# Reviewing a minibinder interface with a TniQ family protein

This site on a bacterial TniQ family protein posed a mixed chemical problem. A tryptophan, a tyrosine and a leucine lay among arginines and polar groups, so a binder had to cover hydrophobic surface while accommodating its charged and polar neighbors. All structures here were computed, and every verdict on binding came from a prediction rather than a measurement.

Target sequence: MDENTVSYSPRYLAPYDDESISHYLGRWMRQPTVSISNPLSLSQKIGLGTTLWRWQRFYFNPPPTDEELEKIGTLMELEVERLQLMFPPEGETINSEPIRLCAACYAQIPYHRMQWQFQSTAGCEHHRFRLLSRCRSCGEQFPIPSQWGKGKCKQCGMLFKSMVKWQKGY

Starting minibinder, 81 residues: SKELLNKMYDVFGKQMDIIMRNKSKLSNPKIKEKVLSKVKELGKELVDPEIKEKHKALARELLEEQGFSQEFIDAYFKIFD

Predicted structure:
Amino acid sequence: MDENTVSYSPRYLAPYDDESISHYLGRWMRQPTVSISNPLSLSQKIGLGTTLWRWQRFYFNPPPTDEELEKIGTLMELEVERLQLMFPPEGETINSEPIRLCAACYAQIPYHRMQWQFQSTAGCEHHRFRLLSRCRSCGEQFPIPSQWGKGKCKQCGMLFKSMVKWQKGY
Amino acid sequence: SKELLNKMYDVFGKQMDIIMRNKSKLSNPKIKEKVLSKVKELGKELVDPEIKEKHKALARELLEEQGFSQEFIDAYFKIFD
């Protein structure tokens, strides 16, 4: 039995390998056992001020502190080292906007990857597509990944996974 | 109430999104005026005194943390008065 791989805690949720902190926060908060729907409300409740509001938007200046990471790690039942993998590595420059995605990756497993926000990321290395930065139906920018619960454009409703046919090679 | 607090959090998020997206342009007085006007309009529904104090505390914390000039922070807080 893989009882050790299944969380029996009402709050534990396994992160995807390269999942961004923004996407993970959204998934964690949407669990049926979590009764807080607003990252700012959660941040205030656990004494972290505006930190989770910032993190879901990829505002990492100042960088996460050890105290912040320890509090979040305790709450979400993650080791600090595992939690840190959802943030950009030291020295990596990121753009908080626009939010970018690979529709082909999303169609396979629906989550946002932290490296999609790196300046150094030319495209999706798994499919060799340029990343999309706007909805292919209406042109609207993608919402922040904490809001990707339905996996679709906020404005027009087109599914992110349906945008594969507009991705171009790089 | 919990409903009023959640409404304030939503308003705060929208206000700070506008400010943060324009951060590099706020030295331009016309852009600053437009940004602060939009921020004031978004916040007009926050009338409860306790909610307004919480909103101001959150805004001060974020603006100071993000390195906004004292001149901008002072201008921001004038929209409450």
């Amino acid at each position: 039995m893989d009882e050790n791989t299944v969380s029996y805690s009402p709050r534990y949720l396994a992160p995807y390998d390269d999942e961004s902190i923004s996407h993970y926060l959204g998934r964690w908060m949407r669990q049926p056992t979590v009764s807080i729907s607003n990252p700012l409300s959660l941040s205030q409740k656990i004494g972290l001020g505006t930190t989770l509001w910032r993190w879901q938007r990829f505002y990492f200046n100042p960088p996460p502190t050890d105290e912040e990471l320890e509090k979040i790690g305790t709450l979400m039942e993650l080791e600090v080292e595992r939690l840190q993998l959802m943030f950009p590595p030291e020295g990596e420059t990121i753009n908080s906007e626009p939010i970018r995605l690979c529709a082909a990756c999303y169609a396979q497993i629906p989550y946002h990857r932290m490296q999609w926000q790196f300046q150094s990321t030319a495209g999706c290395e798994h499919h060799r597509f340029r990343l999309l930065s706007r909805c292919r139906s209406c042109g609207e920018q993608f919402p922040i990944p904490s809001q990707w619960g339905k996996g679709k454009c906020k404005q027009c409703g087109m599914l992110f996974k349906s945008m594969v046919k507009w991705q171009k090679g790089y | 109430s919990k409903e009023l607090l959640n409404k304030m959090y939503d308003v705060f998020g929208k206000q700070m999104d506008i400010i943060m997206r324009n951060k590099s342009k706020l030295s331009n007085p016309k852009i600053k005026e437009k940004v602060l006007s939009k921020v004031k309009e978004l916040g007009k529904e926050l009338v409860d005194p306790e909610i307004k104090e919480k909103h101001k505390a959150l805004a001060r914390e974020l603006l100071e943390e993000q390195g906004f000039s004292q001149e901008f922070i002072d201008a921001y807080f004038k929209i409450f008065d």

In the starting model, binder helix 1 ran from target L40, past target W53 and R57, to target Y59 and E97. Binder helix 3 lay against target Q44, T50, R54 and the loop carrying target N61 and P62. Each variant was made from the template, meaning the best design so far, and compared with it. Target residues are labeled as such, and all others belong to the binder.

## 1. M20R

M20, on helix 1, rested against target Y59. With arginine there, the variant ranked far worse. R20 still lay on the tyrosine, so the penalty probably came from bringing a positive charge to an aromatic patch near target R57.

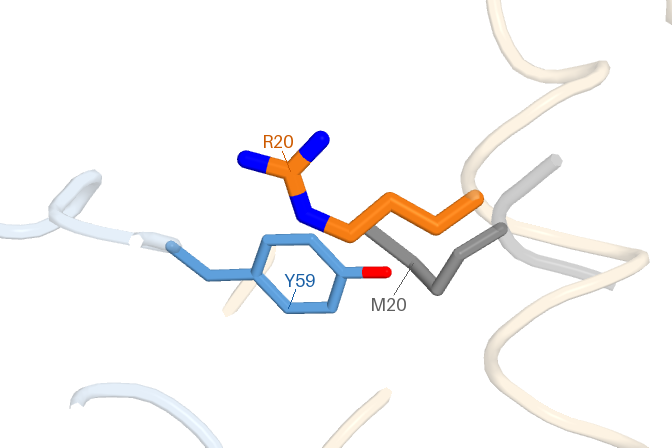
M20R beside target Y59, with the old side chain in gray, the new one in orange and the target in blue. Here and below, any dashes link polar atoms that lie close in one sampled model; a bond that most other predictions lack is treated as absent in the text.

## 2. M20Y

The same methionine beside target Y59 became tyrosine, a swap the calculation disfavored. Y20 reached both target W53 and Y59, but L62 lost touch with target R54, and Q66 lost its hydrogen bond to the backbone of target N61. Fitting the rigid ring may have disturbed helix 3.

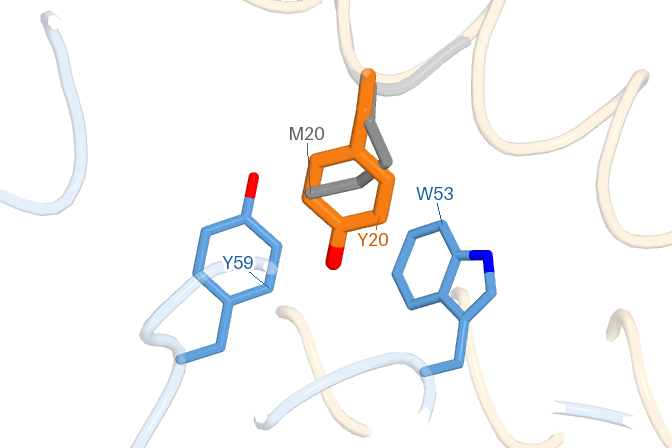
M20Y with target W53 and Y59, the old binder superposed on the new pose.

## 3. D17E+M20F+L62Q+E65D

In the template, D17 paired with target R57, M20 met target Y59, L62 sat among target T50, W53 and R54, and E65 paired with target R54 beside target P62. The combination came out far behind in the prediction. The binder could not be placed reliably. A polar residue at 62 and a shorter acid at 65 were plausible liabilities, though neither was isolated.

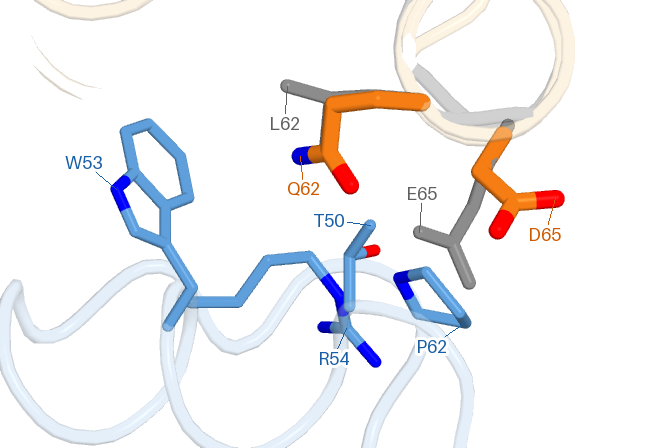
L62Q and E65D laid onto the template's pose, with target T50, W53, R54 and P62.

## 4. D17S

Serine replaced the helix 1 aspartate that formed a salt bridge with target R57. The ranking hardly moved, and the template kept D17. S17 only grazed target W53 and R57, which suggested that the bridge contributed little on balance, as is common for charge pairs exposed to water.

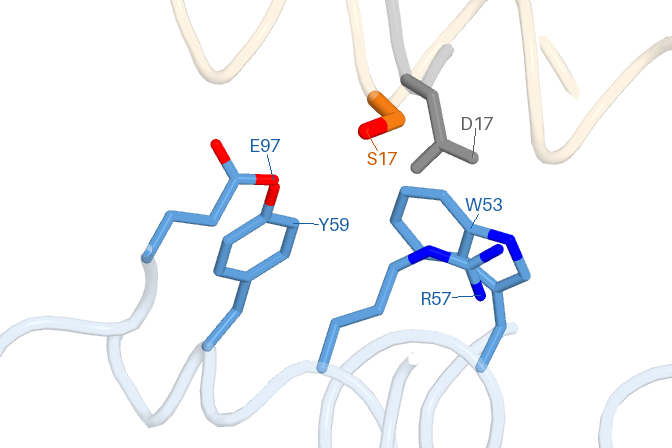
D17S with target W53, R57, Y59 and E97.

## 5. Y9W+F12Y+D17T+Q66R

Y9 had covered target L40, S41 and Q44, while F12 touched target L40 and T50. D17 paired with target R57, and Q66 bonded to the backbone of target N61. Together, the swaps were predicted to destabilize the complex severely. No dependable arrangement emerged to explain this, although enlarging both aromatics might have crowded target L40.

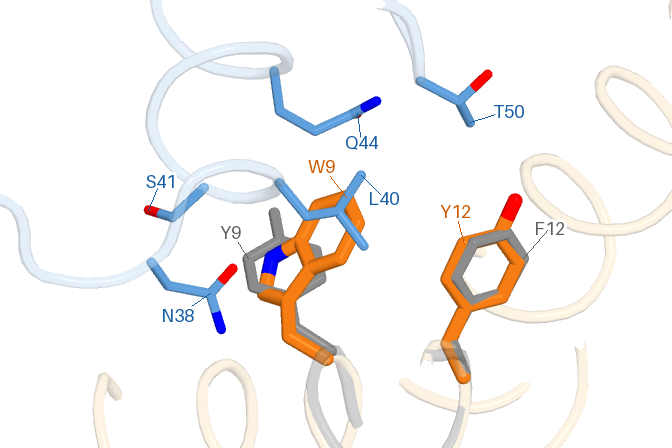
Y9W and F12Y laid onto the template's pose, with target N38, L40, S41, Q44 and T50.

## 6. L62I

L62, nestled against target T50, W53 and R54 from helix 3, was exchanged for its isomer. This variant ranked worse. I62 retained target T50 and W53 but missed target R54, while F12 parted from target T50 and R21 from target E97. Branching closer to the backbone probably fitted this spot less well, despite similar hydrophobicity.

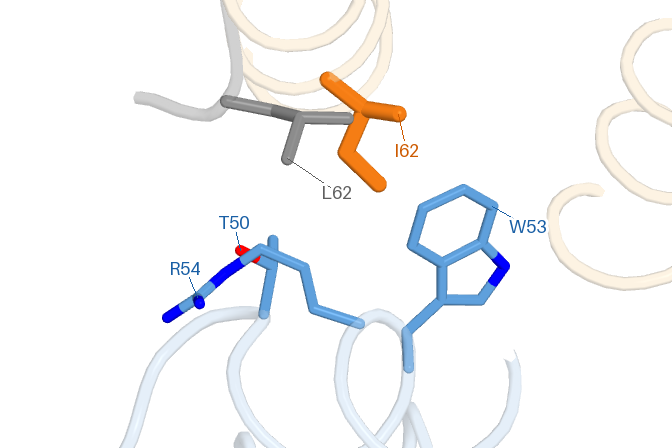
L62I against target T50, W53 and R54.

## 7. F12L

Leucine took the place of F12, whose ring met target L40 and T50 from helix 1. The prediction was about level, and the swap was not kept. L12 touched only target L40, and the binder shifted: D10 bonded to target S37 and M20 reached target W53 and R57, while R21 left target E97. The new contacts may have offset the losses.

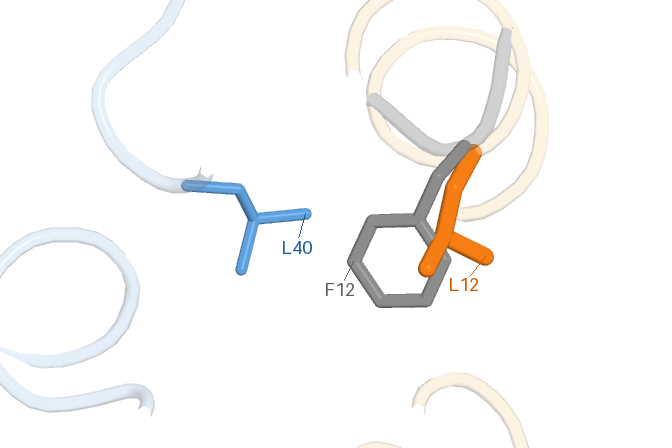
F12L beside target L40, the old binder superposed on the new pose.

## 8. F12Q+G13S+D17L+E65V

F12 had lain against target L40 and T50, and G13 had scarcely reached target W53 and R57. D17 and E65 paired with target R57 and R54, respectively. The calculation strongly disfavored the set and left the binder's position uncertain. Removing a hydrophobic ring and both acids may have been too much at once, but individual effects could not be separated.

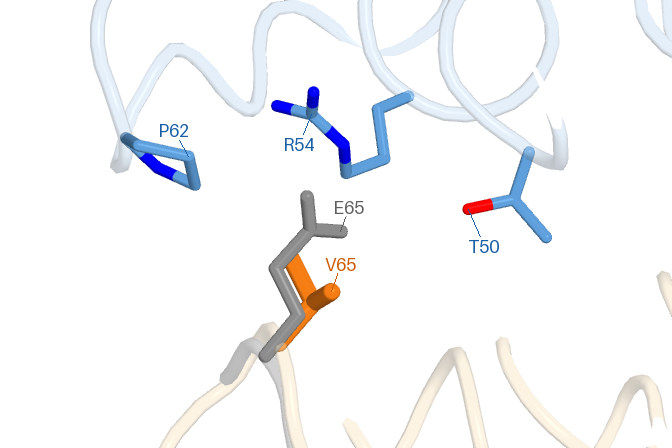
E65V laid onto the template's pose, with target T50, R54 and P62.

## 9. M20T

Threonine was tried in place of M20, the neighbor of target Y59. It came out behind in the prediction. T20 touched target W53 and Y59 and hydrogen-bonded to the latter, but R21 lost its salt bridge to target E97 and L58 left target Q44. Taken with arginine and tyrosine, this suggested that position 20 preferred a flexible, nonpolar side chain.

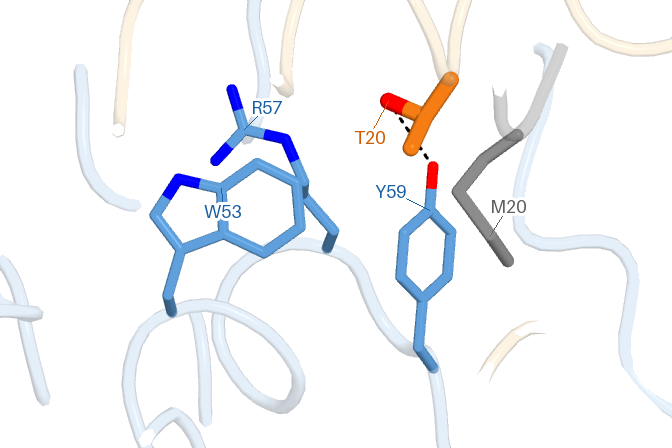
M20T with target W53, R57 and Y59.

## 10. G13D

G13, on helix 1, made only glancing contact with target W53 and R57. Aspartate there was predicted to stabilize the complex, and this variant became the template. D13 lay against target W53, hydrogen-bonded to it and formed a salt bridge with target R57, while M20 also gained contact with target W53. The carboxylate probably filled a vacancy where it could serve both an indole NH and a positive charge.

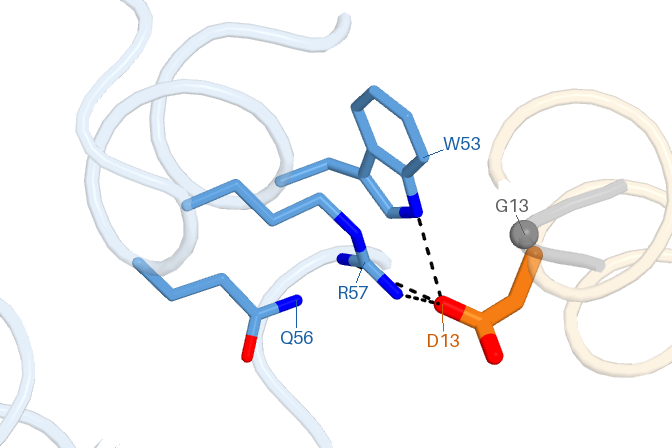
G13D with target W53, Q56 and R57.

## 11. D13E+D17F+L58I+L62H

In the new template, D13 engaged target W53 and R57, D17 shared that arginine, L58 touched target Q44, and L62 met target W53 and R54. Changing all four ranked far worse and gave no trustworthy model of the complex. The earlier sensitivity of positions 13 and 62 made them suspects, but the cause remained unresolved.

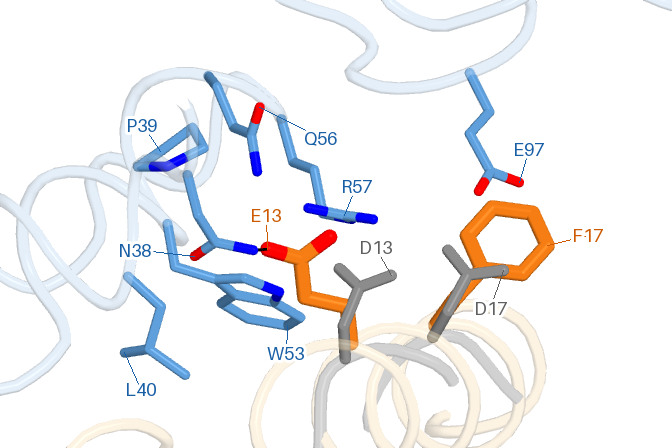
D13E and D17F with surrounding target residues, including L40, W53, R57 and E97.

## 12. V39A

V39 sat on helix 2 and had no persistent contact with the target. The calculation favored alanine, which was carried forward. A39 made no lasting contact either, and L58 lost touch with target Q44, so the contacts did not explain the gain. Alanine's greater helix propensity may have helped the binder's own fold.

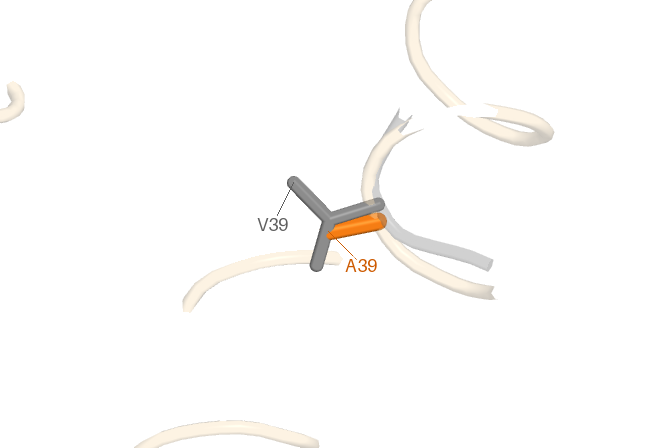
V39A on the binder, with no target residue near enough to draw.

## 13. K32V

K32, another helix 2 residue without a regular partner on the target, became valine. The variant ranked about the same, so lysine stayed. V32 likewise remained off the interface, and L58 regained target Q44 without evident benefit.

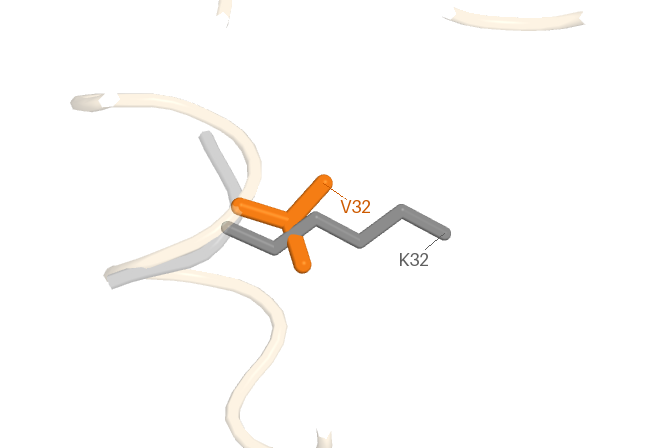
K32V, with no target residue within drawing range.

## 14. E45Q

Glutamine removed the charge of E45, also on helix 2 and outside the interface. The prediction was essentially unchanged, as was the template. Q45 found no steady partner on the target, suggesting that this charge mattered little to the modeled complex.

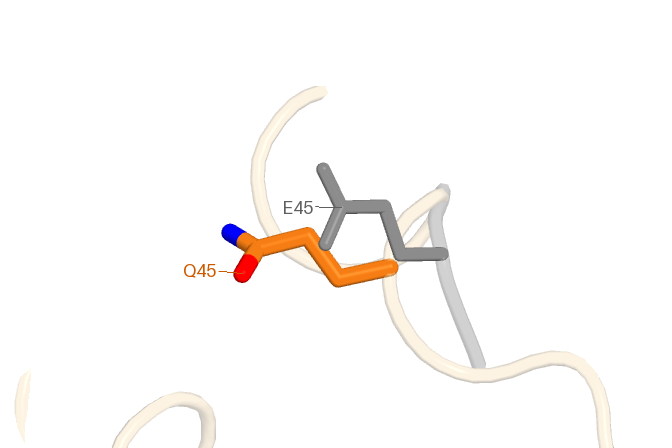
E45Q in a close-up showing only the binder.

## 15. N28D+G43A+K54M+E65Q

N28 in a loop, G43 on helix 2 and K54 on helix 3 had no sustained target contacts. E65 lay against target R54 and P62 and formed a salt bridge with the arginine. This variant came out ahead in the prediction, and all four swaps entered the template.

Q65 kept the same neighbors, with a hydrogen bond to target R54 replacing the bridge, and the other new residues stayed off the interface. E61 gained a hydrogen bond to target T50 and L58 returned to target Q44, while D13 lay less closely on target W53. Either these adjustments or a steadier helix with alanine replacing glycine could have helped, and no single swap could be credited.

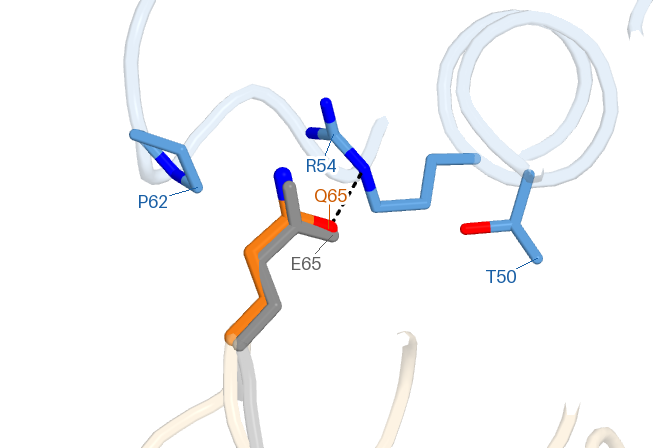
E65Q with target T50, R54 and P62.

## 16. Y9L

Y9, which spanned target L40 and S41 from helix 1, was shortened to leucine. The swap was predicted to destabilize the complex. L9 held on to target L40 alone, and E61 lost its recently gained bond to target T50. Leucine probably lacked the reach to cover this patch.

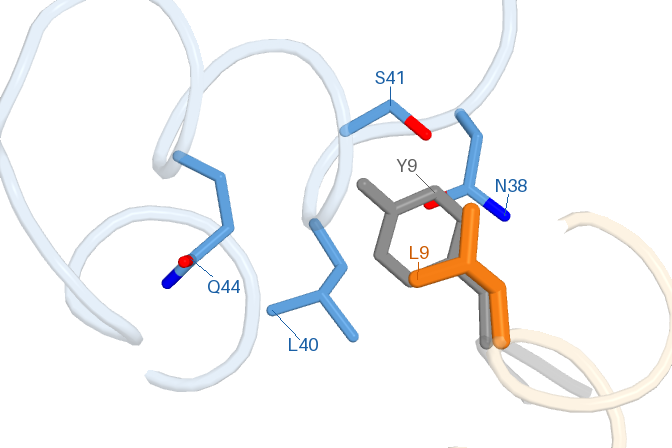
Y9L with target N38, L40, S41 and Q44.

## 17. F12Y+D13N+D17E+E61Q

F12 had touched target L40, T50 and W53, D13 had bonded to target W53, both aspartates had paired with target R57, and E61 had hydrogen-bonded to target T50. These conservative swaps together ranked far worse.

N13 kept the bond to target W53 but lost the salt bridge, whereas E17 still paired with target R57. Y12 lost target T50, and Q61 merely brushed it, although Q65 gained a bond there. The missing charge at 13 and the loosened contacts at 12 and 61 were likely contributors, in unknown proportions.

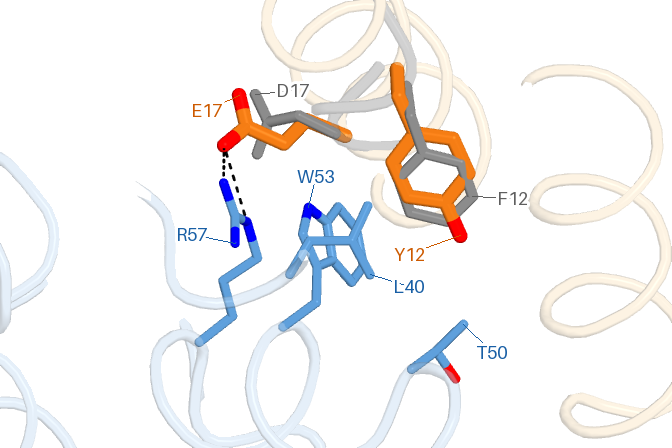
F12Y and D17E with target L40, T50, W53 and R57.

## The final design and the target's preferences

The best design was variant 15, carrying G13D+N28D+V39A+G43A+K54M+E65Q. It ranked far better than the start, and its interface was predicted with confidence.

Final sequence: SKELLNKMYDVFDKQMDIIMRNKSKLSDPKIKEKVLSKAKELAKELVDPEIKEMHKALARELLEQQGFSQEFIDAYFKIFD

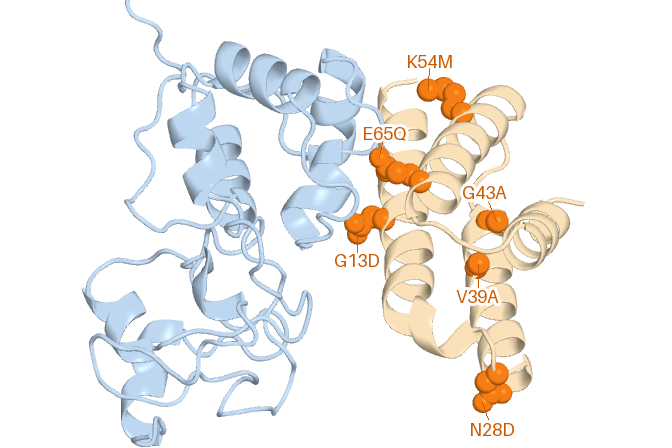
The final complex, with the target in pale blue, the binder in pale orange and side chains changed from the start as orange spheres.

The predictions favored a hydrophobic center around target W53, supplied by F12, M16, M20 and L62, with Y9 extending the cover over target L40 and S41. Shape mattered as well as polarity. Leucine outranked isoleucine at 62, tyrosine outranked leucine at 9, and methionine outranked arginine, tyrosine and threonine at 20. Position 12 tolerated leucine with a shift in pose, and M16 was never varied.

Among polar residues, the clearest preference was aspartate at 13, serving both target W53 and R57. The favored design also placed E61 and L58 at target T50, Q65 at target R54, Q66 at the backbone of target N61 and R21 at target E97, though none of these was tested alone. A charge appeared dispensable at 65, and also at 17 when tested before D13 was present. Away from the interface, alanine was preferred to valine at 39.

The calculations argued against a positive charge at 20, β-branched replacements at 20 or 62, and changing several interface residues together, which ranked far worse every time. They favored keeping the fitted hydrophobic center and placing a short acid between the target's tryptophan and its neighboring arginine.